# A helical minibinder against a bacterial PIN domain

The target is a bacterial PIN domain-containing protein. Its site is a surface of helices and adjoining loops, with hydrophobic side chains set among polar and charged ones.

Target sequence: MRKVLIIDTSLLCVWLKVYGMEVCGSDNNRWNFERVERKIQEEMAKSTTLVLPLATVVETGNHIAQARAKQYETAEAFARIITYAAQETSPWAAFSEQIILWEAQALKELADQFPNLAKQKTSMGDASIVILGQHYYHKAYHVEFLTADEQLKAQEPPPPATPLRRSDRRVNKP

Starting binder, 69 residues: MDFKRFLQYAEQQFDIEIILGDDNLEEKMRRMIDIFFPDASEEEKREYFRELLEKIERLEREYERRRRR

The two are predicted to dock like this:
């Protein structure tokens, strides 16, 4: 029922048309602006909540500043997204919900987990996205990561469980 | 989907696309209406487009004014 779409850095860079980063993903699963725009619009039409991770904000800002062209225009557009998210303007999730993940207890848990995650080649940014996804999963959201990174995608929480009550009628099996 | 909420979402998207200098905004407006209101009649979609276009043209004028100083 309730759904969040958590947007990673590479997909946000495609959506903002960051110079030099207008496409991401493998040849078999390529994301260009048209595909990203369509996905986001389809999710918004279904009333999906968009989540802008803090790591995505920092990393995207770095990519914009390091791009070989269009730094000012891209930063201006990015500033609008940040403003909408900071003002808790629908469809953006409240940025304040991420603050609890950066409090002392959550940071200790991240610190405990990260050595194993790093051994599996999970970046700190990706680790924070996985933890953010678990946060929404425990609040009973359907969580989707908008990412071209197959390893990160594989760490999505499972979809909500199918109700077992009422008509628990079993369909005949082959 | 409520049309007022749609306009709010569309404003956010086109605000960005105006800054980035995207062309074909009218084509994108029509596509967004089709995605958000797949069951609307052609007459309803024309009315939605007219209202959206008016809002987007205002955003364009505001952006141009701000850019000049």
């Amino acid at each position: 029922m309730r759904k969040v779409l958590i947007i990673d850095t590479s997909l946000l860079c495609v959506w903002l048309k960051v110079y030099g980063m207008e496409v991401c993903g493998s040849d078999n699963n390529r994301w260009n602006f048209e595909r990203v725009e369509r996905k986001i619009q389809e999710e918004m039409a279904k009333s999906t909540t968009l989540v802008l991770p803090l790591a995505t904000v920092v990393e995207t800002g770095n990519h914009i500043a390091q791009a070989r062209a269009k730094q000012y225009e891209t930063a201006e557009a990015f500033a609008r997204i940040i403003t909408y998210a900071a003002q808790e303007t629908s469809p953006w999730a409240a940025f304040s919900e991420q603050i609890i993940l950066w409090e002392a207890q959550a940071l200790k848990e991240l610190a405990d987990q990260f050595p194993n995650l790093a051994k599996q080649k999970t970046s700190m940014g990706d680790a924070s996205i996985v933890i953010l996804g678990q946060h929404y999963y425990h609040k009973a959201y359907h969580v989707e990561f908008l990412t071209a990174d197959e390893q990160l995608k594989a760490q999505e929480p499972p979809p909500p469980a199918t109700p077992l009550r009422r008509s628990d009628r079993r369909v005949n099996k082959p | 989907m409520d049309f007022k909420r749609f306009l709010q979402y569309a404003e956010q998207q086109f605000d960005i696309e105006i800054i980035l200098g995207d062309d074909n905004l009218e084509e994108k407006m029509r596509r967004m209406i089709d995605i958000f209101f797949p069951d609307a009649s052609e007459e309803e979609k024309r009315e939605y487009f007219r209202e959206l276009l008016e809002k987007i043209e205002r955003l364009e004028r505001e952006y141009e004014r701000r850019r000049r100083r």

The structures and binding effects described here are model predictions, and experiments might show otherwise. Each design edits the best binder so far, called the reference, and is compared with it.

## Polar contacts along the binder's first two helices

Q13T shortens a residue on helix 1, where Gln13 hydrogen-bonds to target Glu37 and Gln41. The design ranks far worse than the starting binder and cannot be placed on the target with confidence. Threonine probably lacks the reach for those bonds, on which this version of the interface may depend.

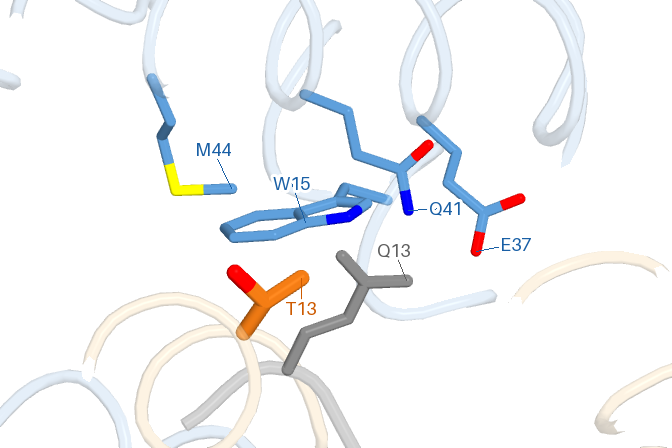
Q13T, overlaid on the reference pose near target Glu37 and Gln41, with the old side chain gray, the new one orange and target residues blue. Each close-up shows one of several predicted models, with close polar atoms joined by dashes; the text goes by what most predictions agree on, which may be fewer bonds.

In Q8S+R31H, Gln8 starts out bonded to the backbone of target Ser90, while Arg31 on helix 2 forms a salt bridge with target Glu37, near the like-charged Arg38. The pair is predicted to weaken binding greatly. Ser8 keeps the backbone bond, but His31 only grazes target Gln41. The lost salt bridge is a plausible cause, though neither edit is tested alone.

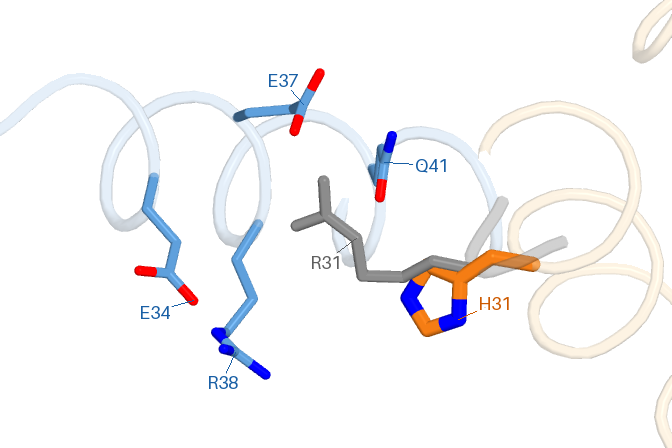
R31H beside target Glu37, Arg38 and Gln41.

D22E lengthens the acid in the loop after helix 1, which pairs with target Lys17. This design ranks lower. Glu22 keeps the salt bridge and rests against the lysine, so the local contacts do not explain the drop. Farther away, binder Gln8 and Tyr9 lose their bonds to target Ser90.

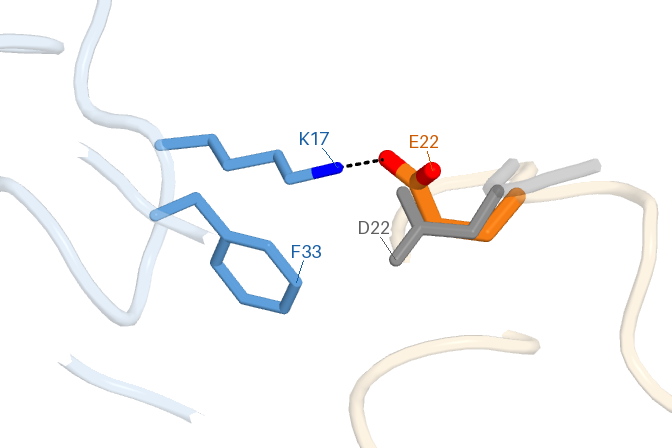
D22E with target Lys17 and Phe33.

## Around the target's Met44 and Ala45

Q8N+F36Q shortens the partner of target Ser90 and replaces Phe36, whose ring extends from helix 2 over target Gln41, Met44 and Ala45. The result is expected to be a much weaker binder. Asn8 hardly reaches the serine, while Gln36 stays on the patch and bonds to the target backbone. An amide may be a poor cover for this largely nonpolar surface, but either edit could contribute.

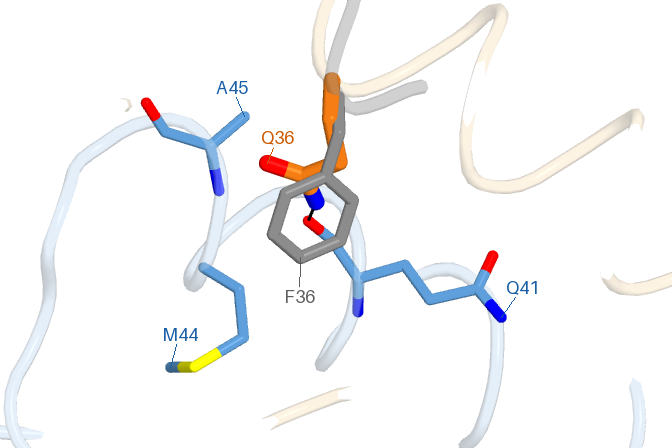
F36Q against target Gln41, Met44 and Ala45.

F36M alone swaps the ring on that patch for a flexible hydrophobic chain. It ranks worse. Met36 touches the same target residues, which suggests that the shape and rigidity of phenylalanine matter as well as its hydrophobicity.

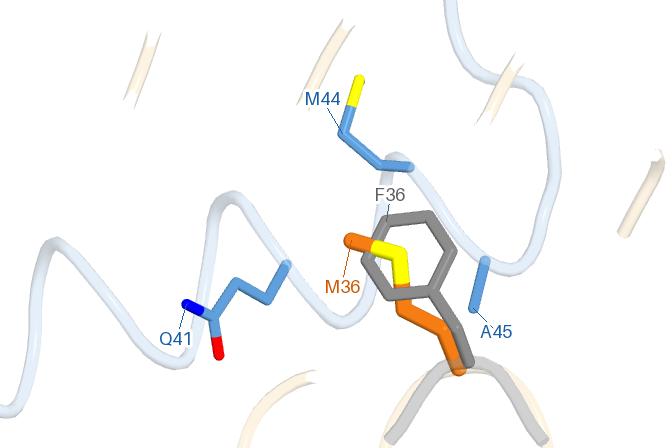
F36M against target Gln41, Met44 and Ala45.

At the binder's N-terminus, M1R replaces a methionine that leans on target Ala45. The edit is predicted to weaken binding. Arg1 finds no lasting partner, probably because an alanine methyl group offers little to a charged side chain.

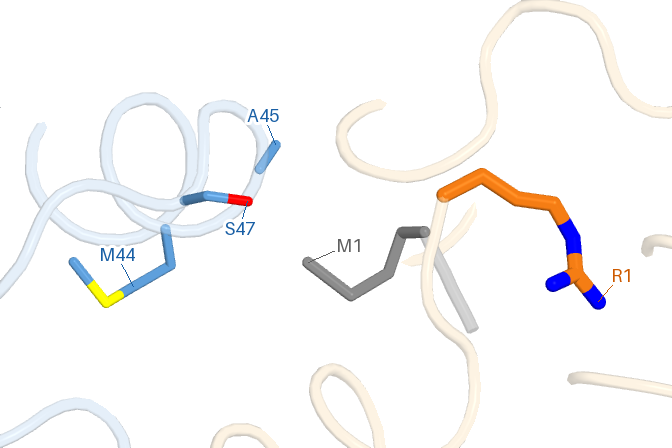
M1R near target Met44, Ala45 and Ser47.

D15I+F36L changes the ring on the Met44 patch together with Asp15 on helix 1, which forms a salt bridge with target Arg80 and a hydrogen bond with target Tyr84. The design ranks far lower, and no reliable binding arrangement emerges. Isoleucine cannot make those polar interactions and leucine offers less surface than phenylalanine, so both may share the blame.

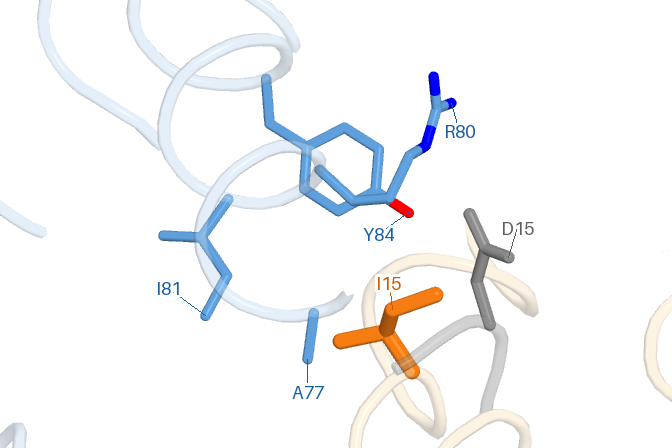
D15I among target Ala77, Arg80, Ile81 and Tyr84.

F36Q+Y63H again replaces the ring over target Met44, this time along with Tyr63 on helix 3, which just brushes target Glu76. It ranks much worse. His63 is similarly peripheral, while Gln36 bonds to the backbone of target Gln41 and keeps Ala45 but leaves Met44. Poorer packing at position 36 is the likelier cause, though it is not isolated.

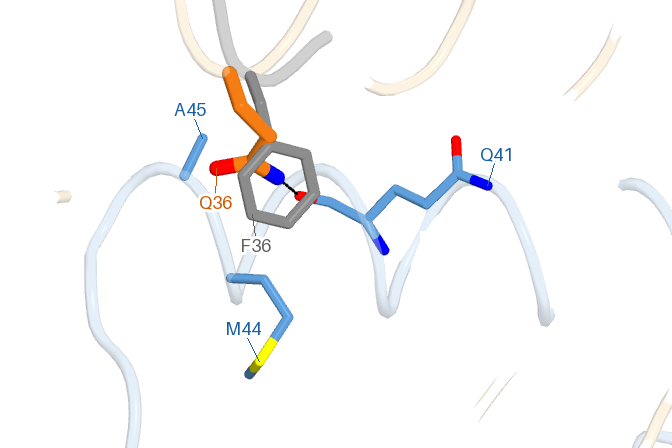
F36Q, from F36Q+Y63H, with target Gln41, Met44 and Ala45.

I16V+F36W trims Ile16, which sits against target Ile81, and enlarges the ring covering target Gln41, Met44 and Ala45. A far weaker binder is expected. Val16 retains its contact, but Trp36 no longer lies on Gln41, and binder Gln13 loses its bond to that residue. The indole may fit poorly, or valine may pack too loosely. The starting binder remains the reference.

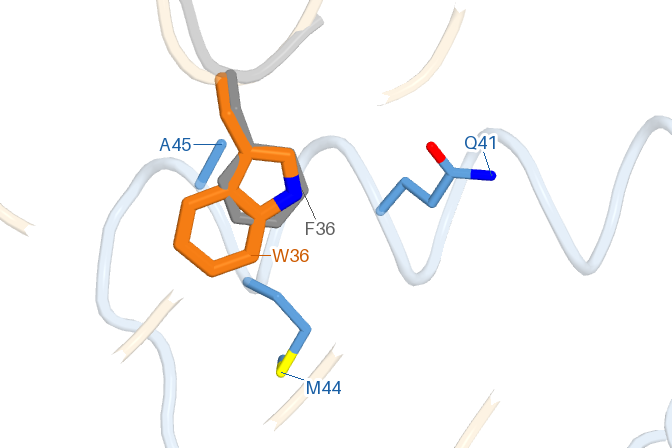
F36W against target Gln41, Met44 and Ala45.

## Helix 1, from the target's Ser90 loop to Phe33

Q8H+Y9L alters neighbors that both hydrogen-bond to target Ser90, with Tyr9 also lying against target Met44 and Pro91. The design ranks better and becomes the reference. His8 keeps the backbone bond, and Leu9 keeps the nonpolar contacts. Binder Arg5 now bonds to Ser90, and binder Tyr63 settles against target Glu76. Leucine may suit the space between methionine and proline better, although this design cannot separate the two edits.

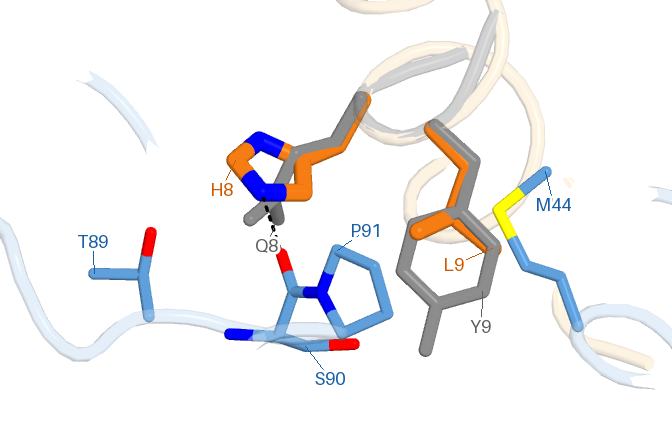
Q8H+Y9L beside target Met44, Thr89, Ser90 and Pro91.

E11K reverses the charge of a residue that only skims target Tyr84. The ranking is essentially unchanged, and the edit is not kept. Lys11 is just as marginal, so its charge probably matters little to the target.

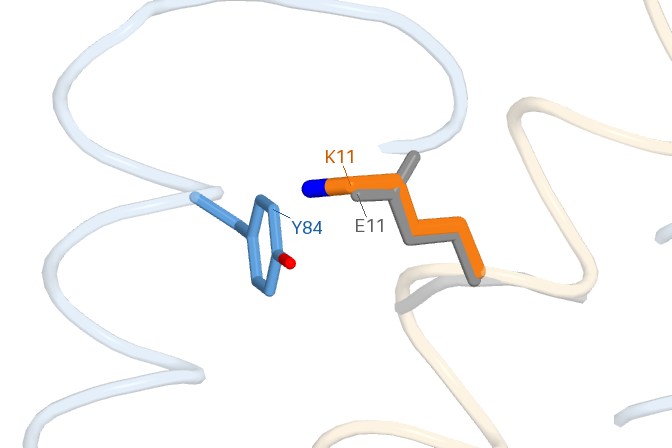
E11K near target Tyr84.

E17L replaces a glutamate that, in this reference, lies against target Phe33 and close to the negatively charged target Glu37. It is predicted to strengthen binding and is carried forward. Leu17 keeps the contact with the ring, and the likely benefit is a nonpolar partner for it with no charge repulsion. Nearby, binder Gln13 gives up its bond to Glu37 and gains contact with target Met44, while binder Leu20 reaches target Lys17.

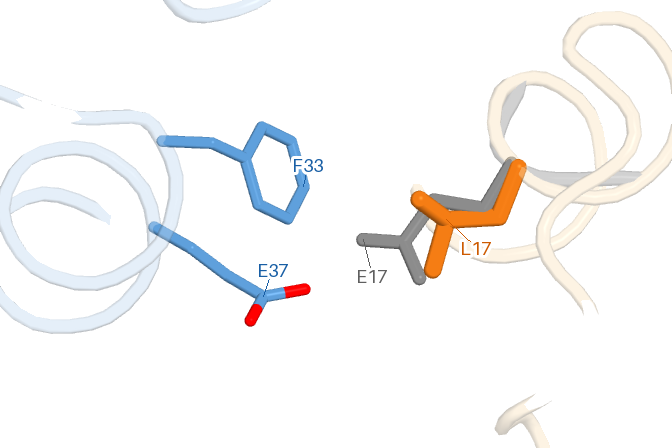
E17L with target Phe33 and Glu37.

## Polar positions at the site and on the binder's surface

D22E is now applied to the new reference, where Asp22 still pairs with target Lys17. It ranks about the same and is left out. The salt bridge survives, binder Lys28 gains one with target Glu37, and binder Leu20 slips off Lys17. In neither background does the longer acid seem to offer an advantage.

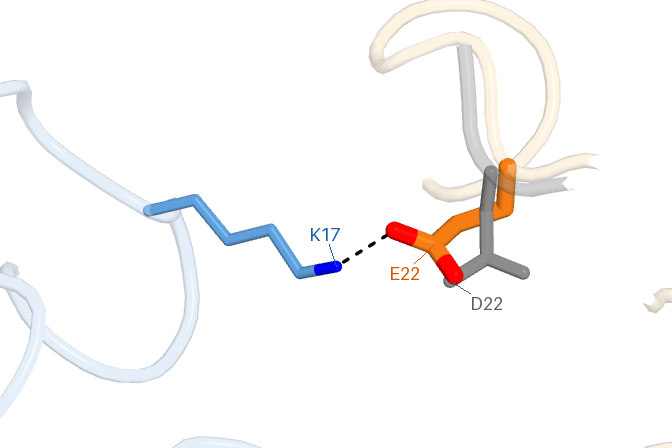
D22E beside target Lys17.

Q13T also returns, replacing a glutamine that now bonds to target Gln41 and nestles against target Trp15 and Met44. The ranking hardly moves, and Gln13 stays. Thr13 makes only glancing contacts, yet the large penalty seen in the starting binder is gone. Perhaps the retained edits make the interface less reliant on this position, whose bond to target Glu37 is already absent.

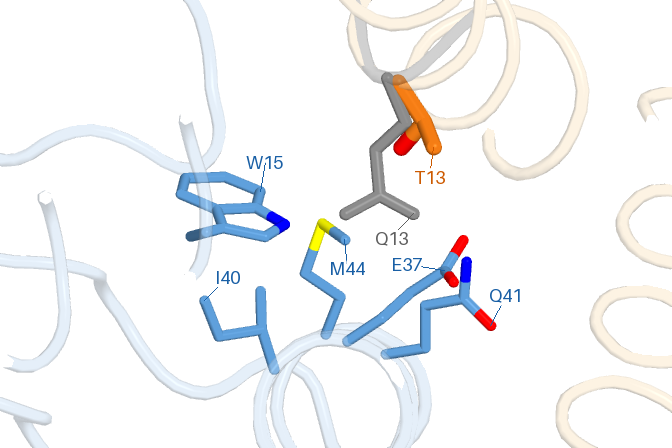
Q13T among target Trp15, Glu37, Gln41 and Met44.

H8Q+D22E restores glutamine where His8 bonds to the backbone of target Ser90, and lengthens the partner of target Lys17. The design ranks roughly level with the reference and is not adopted. Gln8 scarcely meets the target loop, and Glu22 keeps its salt bridge. Since D22E alone is neutral here, His8 appears dispensable, which points to Y9L as the source of the earlier gain.

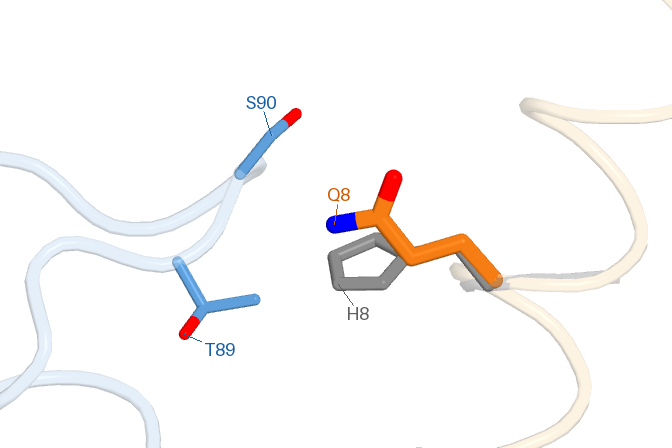
H8Q near target Thr89 and Ser90.

R46E reverses a charge on helix 3, where Arg46 has no persistent contact with the target. Predicted binding is about unchanged, and the reference stands. Glu46 finds no partner either, presumably because it lies too far from the site.

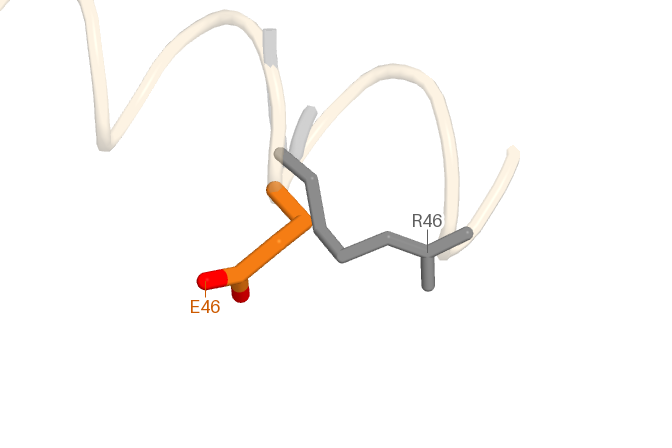
R46E, with no target residue close enough to be drawn.

## The interface as a whole

The best design overall is Q8H+Y9L+E17L, which ranks higher than the starting binder and has a confidently predicted interface.

Final sequence: MDFKRFLHLAEQQFDILIILGDDNLEEKMRRMIDIFFPDASEEEKREYFRELLEKIERLEREYERRRRR

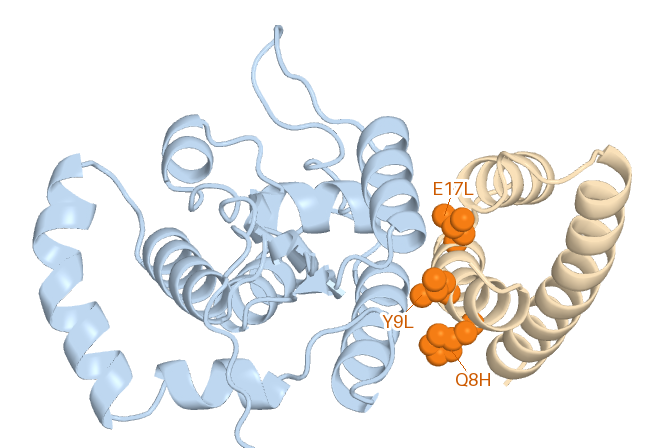
The final complex, with the target pale blue, the binder pale orange and the side chains changed by Q8H+Y9L+E17L as orange spheres.

The predictions favor a binder that lays well-fitted hydrophobic side chains along helix 1: leucine at position 9 for target Met44 and Pro91, and leucine at 17 for target Phe33. Binder Ile16, Ile19 and Leu20 cover the area around target Ala77, though their individual contributions are untested. On helix 2, Met32 and Ile35 lie against target Gln41, and position 36 is best left as phenylalanine. Every design replacing it ranks lower, although only methionine is tested alone. Binder Met1 is preferred to arginine beside target Ala45.

Around this core, the favored designs keep Asp15 facing target Arg80 and Tyr84, Gln12 bonded to target Ser90 and Trp92, and an acid at 22 for target Lys17. Binder positions 11 and 46 tolerate charge reversal, while 13 accepts threonine only in the improved background. The predictions argue against an acid at 17 next to target Glu37, against polar side chains over the target's Met44 and Ala45, and against assuming that an edit will behave the same way once its neighbors have changed.